Interviewer: What surface of the target does the binder cover?

Designer: The target is a DUF7480 domain-containing protein from Enterobacteriaceae. The helical minibinder lies across a patch of strands, loops and short helical stretches, where aromatic rings and prolines sit among charged side chains. The structures here are computed, so every effect on binding is a prediction rather than a measurement.

Interviewer: The target sequence is MSRKGNDVCMSIHDARDYQPADMGINLRGTPPKEKEFSFSPDLKIVDGALCIPPSYYHFMDGNKYIVEFALHSENNKDEPRNYVVGIGINNTQVYNFPLSDREISRPYGSIDVSE

The 82-residue starting binder is NDEEVLRVLEAIEEIFEAIFEEAEEERSRESFEEFKRGYKIFSNELSYILRRTDNKEVRQAIHKVRREMQNLEQELIWEREQ

Predicted complex (target, then binder):
Amino acid sequence: MSRKGNDVCMSIHDARDYQPADMGINLRGTPPKEKEFSFSPDLKIVDGALCIPPSYYHFMDGNKYIVEFALHSENNKDEPRNYVVGIGINNTQVYNFPLSDREISRPYGSIDVSE
Amino acid sequence: NDEEVLRVLEAIEEIFEAIFEEAEEERSRESFEEFKRGYKIFSNELSYILRRTDNKEVRQAIHKVRREMQNLEQELIWEREQ
């Protein structure tokens, strides 16, 4: 996790031709019914980095966020990748924080096709 | 044809929402197992359709259905742990 200028950036391992199909950024603790997602977001992975500019979402200092997104590939159509990342901001520094099982676990029908 | 596929996707979403609502209301082990079974069945159906379509609108509809199913699953996890 890093900040490039005012962007919040995530490294995507082995990105190939994967690009975001959706994106949800919510404060940690937001009830699932209240979570917001954008489909076909105006975001791109460039050189293995998915960067979120402040024009897309303004991360506020002192807050913790859960960033959720799916990446899709035109060459591997039935192999979407799902990500859930804890991102915190402290004194303008971006850091990753661990998520609880509740925040990432999907025991019902939880077949992780990305594994 | 693609219009029929889009209608099938809408039906999957509606049926899955009904299974979710039953699990949410009953909160029994049996209703949670039925939700888990439905999730697996419909995930497989979505993958089947995805492998056989070149239509971008169909692919986008599939991804939207997948996100909706994931959100409903998260909601059950949240409520079960309350």

What does E75Q do in the binder's third helix?

Designer: The modelled interface improves. Glutamate rests against target K33, whereas glutamine also reaches P32 and hydrogen bonds to the K33 backbone. An amide can donate a hydrogen bond that a carboxylate cannot, which may explain the gain. This variant becomes the incumbent, the design to beat.

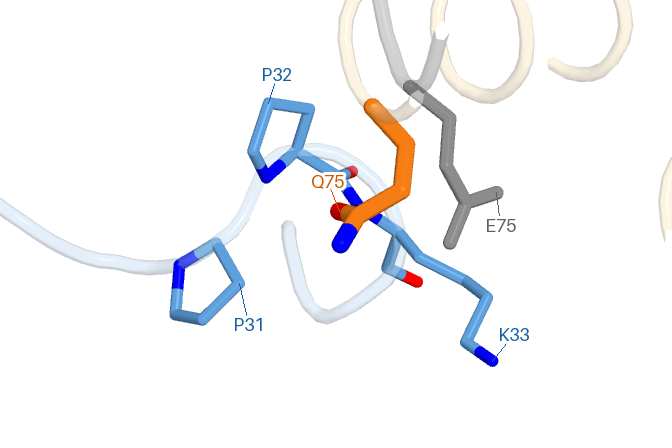
E75Q beside target P31, P32 and K33, with the old side chain gray, the new one orange and target residues blue. Here and below, any dashes link polar atoms that lie close in one sampled model; the discussion ignores those that don't recur across predictions.

Interviewer: And D54E, in the loop between the second and third helices?

Designer: Predicted binding is essentially unchanged. Aspartate only grazes target K77, and the longer glutamate finds no lasting partner. The incumbent stays.

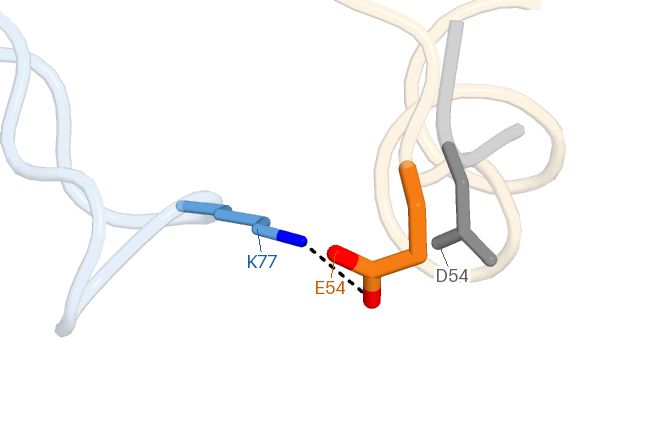
D54E near target K77.

Interviewer: What about D54L?

Designer: It is computed to be strongly unfavorable, with no reliable placement on the target. Since glutamate does without the K77 contact, losing it is an unlikely cause. The loop may need a polar or acidic residue.

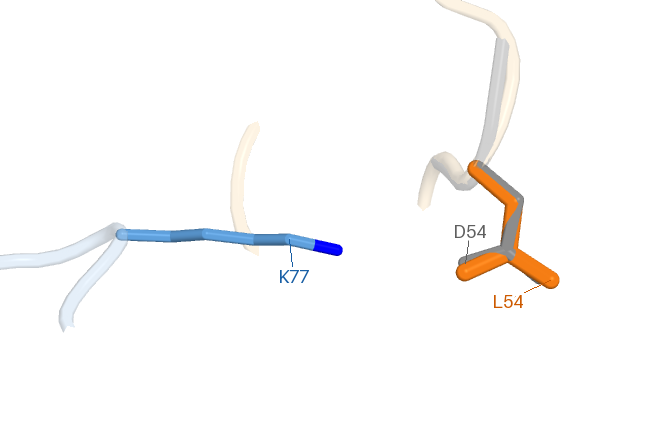
D54L near target K77, with the variant laid onto the earlier design's pose.

Interviewer: How does E73N fare in the third helix?

Designer: It is expected to enhance affinity, and is carried forward. Glutamate touches target I111 and bonds to its backbone. Asparagine instead hydrogen bonds to the backbone of R106 and Y108 and lies against P107 and Y108. Binder F32, F35 and K36 also gain contact with Y108, although Y39 loses it. The short amide seems to suit this target loop.

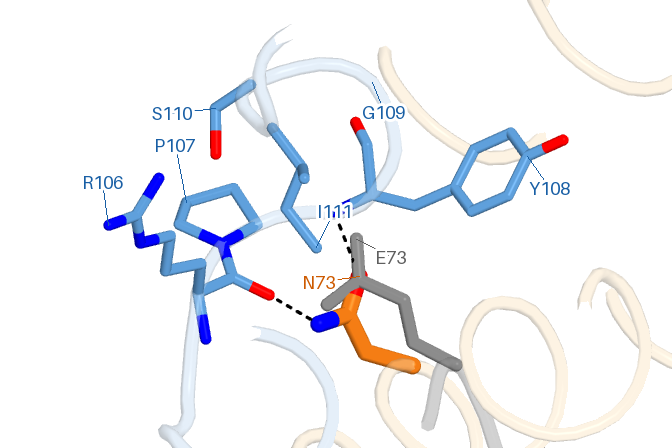
E73N beside the target stretch from R106 to I111.

Interviewer: One turn along that helix, what about I77V?

Designer: The modelled interface deteriorates. Isoleucine sits against target R102 and Y108, while valine keeps R102 but trades Y108 for I111. Binder K36 also leaves Y108, and binder L50 and D54 lose target K77. Valine may be too short to hold the arrangement, so isoleucine stays.

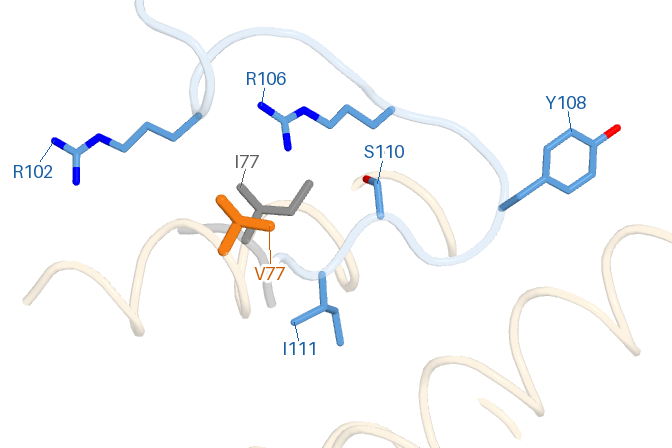
I77V among target R102, Y108 and I111.

Interviewer: What happens with N73Y and Q75E together?

Designer: That variant is far less likely to bind, by the model, and its position is uncertain. It gives up the amides that bond to the target backbone at R106, Y108 and K33. Either substitution could contribute, and neither is kept.

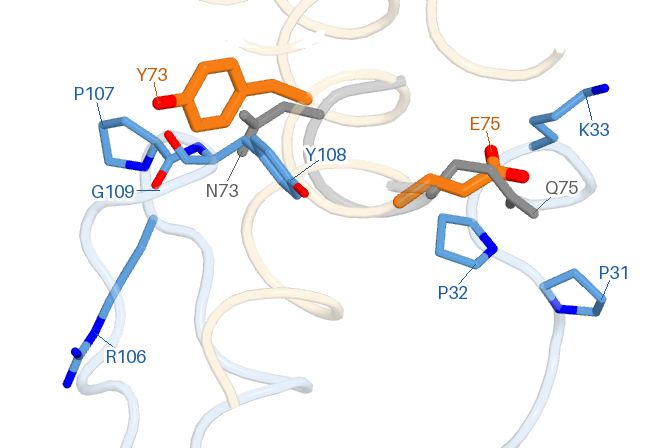
N73Y and Q75E near target P32, K33 and R106 to G109, overlaid on the earlier design's pose.

Interviewer: And L50Q in the second helix, with Q74R in the third?

Designer: The pair is predicted to impair binding, so the incumbent stands. Leucine lies against target H72 and K77, but glutamine only brushes K77 and D78. At 74, arginine keeps P32 and replaces backbone bonds to R102 and R106 with a salt bridge to E68, while approaching the like-charged K35. The whole binder shifts, and the two effects cannot be separated.

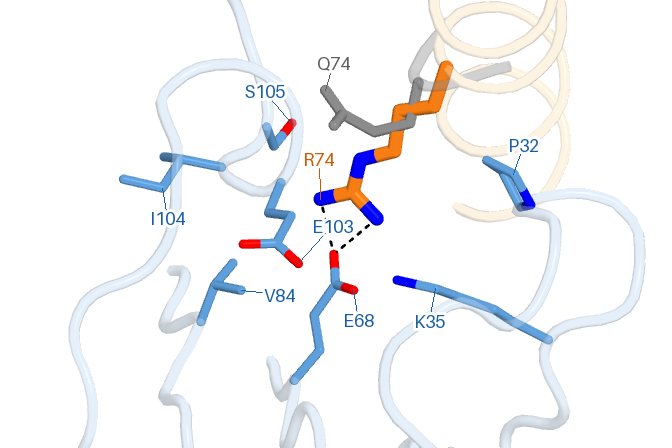
Q74R near target P32, K35, E68 and S105.

Interviewer: How about I77F with R80E, toward the end of the third helix?

Designer: They are expected to reduce affinity sharply, and no dependable pose emerges. A ring might crowd the place isoleucine fills against target R102 and Y108. Binder R80 has no steady partner, but reversing its charge could matter too. Both are dropped.

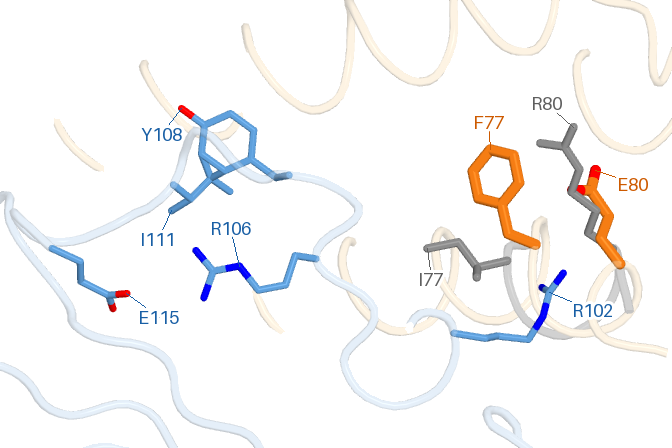
I77F and R80E with target R102, R106, Y108, I111 and E115.

Interviewer: What does N73F do alone?

Designer: It is computed to be highly unfavorable, again without a trustworthy pose. Phenylalanine cannot make asparagine's side-chain hydrogen bonds to the target loop. Together with the tyrosine variant, this suggests there is little room for a ring here.

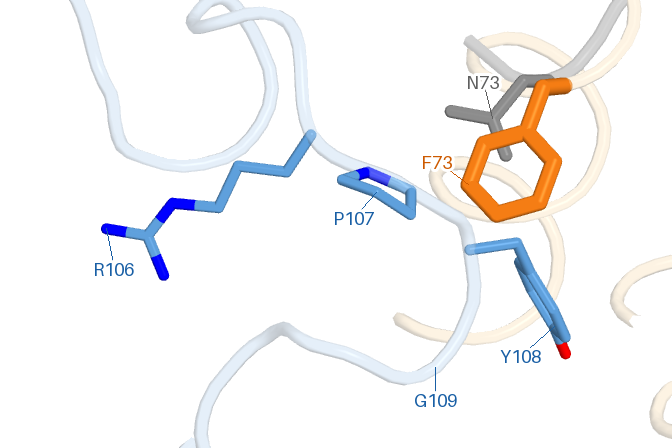
N73F by target R106 to G109, superposed on the earlier design's pose.

Interviewer: And F32Y, in the second helix?

Designer: The modelled interface is about as good as before. The ring moves from target Y108 to V113, and binder K36 trades Y108 for G109. These exchanges bring no clear benefit, so the incumbent remains.

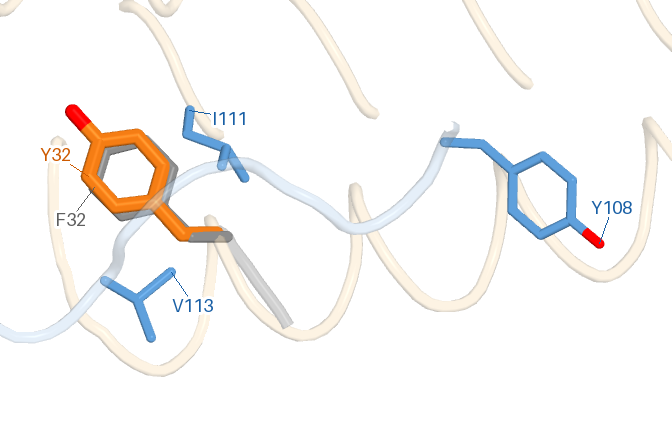
F32Y with target Y108, I111 and V113.

Interviewer: What about F20Y in the first helix?

Designer: Expected affinity holds level. Both rings just skim target K33, and the hydroxyl gains no partner. It is not adopted.

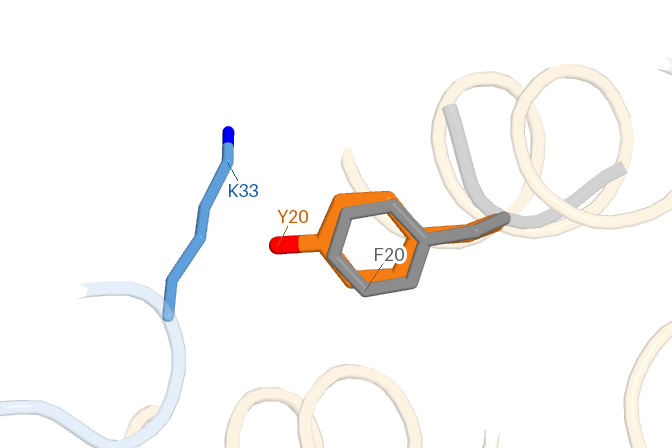
F20Y near target K33.

Interviewer: How does L76T fare in the third helix?

Designer: It is predicted to impair binding severely, leaving the binder's placement in doubt. Leucine rests on target Y108. Threonine offers less nonpolar surface and suits helices less well, and either could explain the loss. Leucine stays.

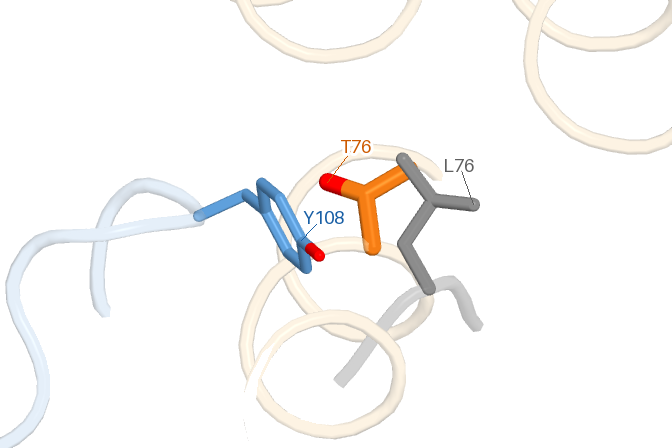
L76T beside target Y108, laid onto the earlier design's pose.

Interviewer: What if F32Y is combined with S47L, also in the second helix?

Designer: This variant is more likely to bind, by the model, and both substitutions enter the incumbent. Serine has no stable contact, whereas leucine reaches target D78 and P80, whose ring offers a nonpolar surface. Binder Y32 now has no steady partner, and some contacts with target R106 to Y108 lapse, including the bond from binder N73 to R106. Because F32Y alone is neutral, leucine probably supplies the gain.

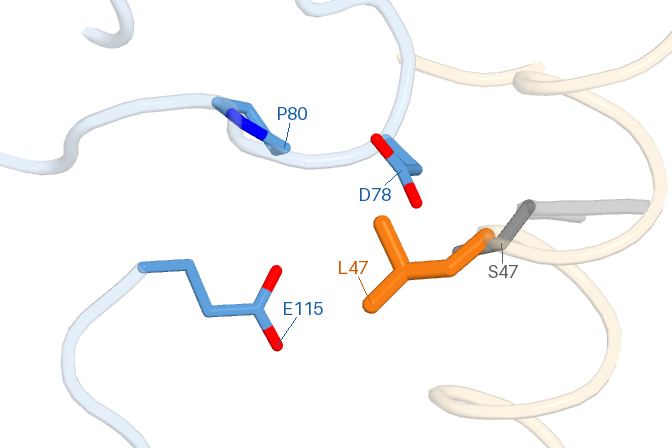
S47L with target D78, P80 and E115.

Interviewer: And E81S, near the binder's C-terminus?

Designer: The modelled interface deteriorates badly, and the pose becomes unreliable. Glutamate lies along target R102 and forms a salt bridge with it. Serine has neither the reach nor the charge, which probably accounts for the loss. Glutamate is retained.

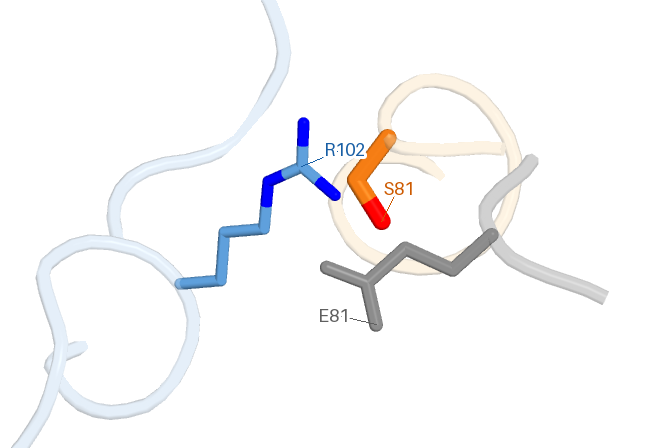
E81S near target R102, overlaid on the earlier design's pose.

Interviewer: What comes of R29E in the second helix?

Designer: A large drop in affinity is expected, so it is set aside. Neither residue holds a target contact, yet binder L50 loses its packing on target H72, and binder H63 its hydrogen bond there. Local contacts do not explain this.

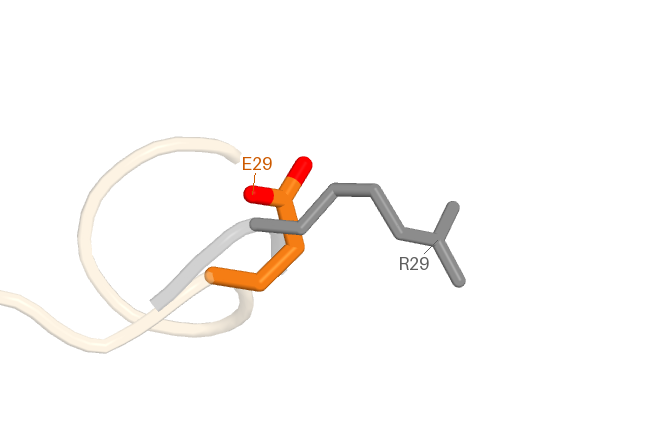
R29E, with no target residue close enough to be drawn.

Interviewer: Further along that helix, what about K36L?

Designer: It is computed to be unfavorable. Lysine spans target Y108 and I111, while leucine reaches only Y108, and binder H63 loses its hold on H72. Lysine's long, flexible chain may fit better, and it stays.

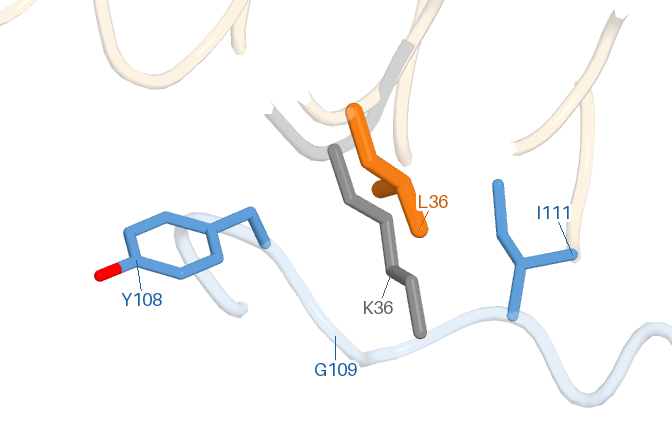
K36L beside target Y108, G109 and I111.

Interviewer: And R80M in the third helix?

Designer: The variant is much less likely to bind, by the model, and is not kept. Neither side chain engages the target steadily. Binder R66 gains a hydrogen bond to target N82, but binder L47 and L50 lose P80 and H72. Both variants that remove this arginine fare poorly, hinting at an indirect role.

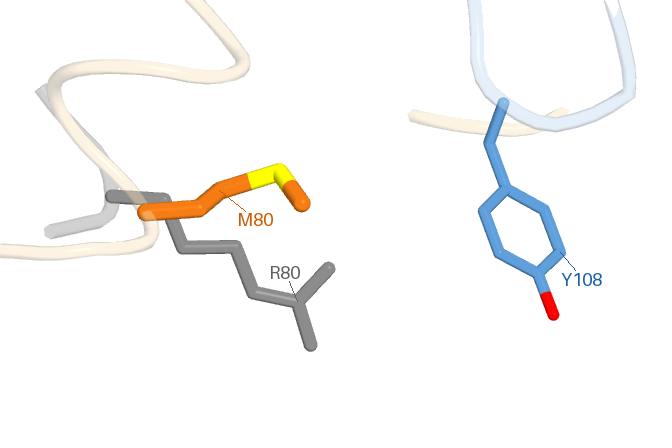
R80M with target Y108.

Interviewer: What does R59I do, early in the third helix?

Designer: It is predicted to improve binding, and becomes the incumbent. Arginine touches target H72 and forms a salt bridge with E74, while isoleucine keeps only H72. Elsewhere, binder Y39 gains contact with G109 and N73 with Y108, though Q74 loses its bond to the R102 backbone. A compact nonpolar group against the histidine ring may be worth more than the salt bridge.

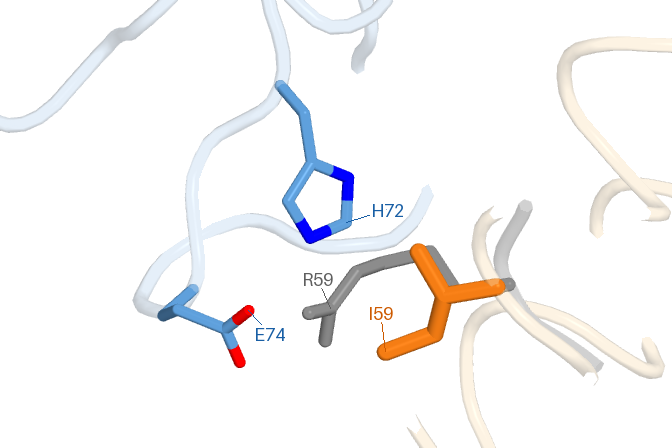
R59I beside target H72 and E74.

Interviewer: Which design is best overall?

Designer: That incumbent, carrying F32Y, S47L, R59I, E73N and E75Q. Its modelled interface is confident and greatly improved over the start.

Its sequence is NDEEVLRVLEAIEEIFEAIFEEAEEERSRESYEEFKRGYKIFSNELLYILRRTDNKEVIQAIHKVRREMQNLNQQLIWEREQ

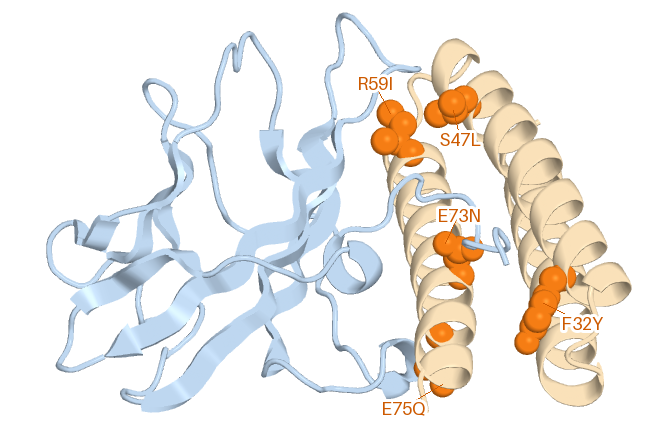
The final complex, with the target pale blue, the binder pale orange and side chains that differ from the start as orange spheres.

Interviewer: So what does this target want from a binder?

Designer: The predictions favor amides beside its loops and exposed backbone: binder Q75 at target P32 and K33, and N73 at Y108. They favor aliphatic side chains at binder 47 against P80, at 50 and 59 against H72, and at 76 and 77 near Y108. Binder E81 supplies an acid for R102, and K36 a long chain for I111.

Other modelled contacts are never varied, so their importance is untested. Binder R67 pairs with target D22 and E68, R51 with D78 and H63 with H72, while W78 covers P31 and P32.

The predictions argue against a ring at binder 73, valine at 77, threonine at 76, serine at 81 and leucine at 36 or 54. They also favor keeping R29 and R80, even though neither steadily touches the target.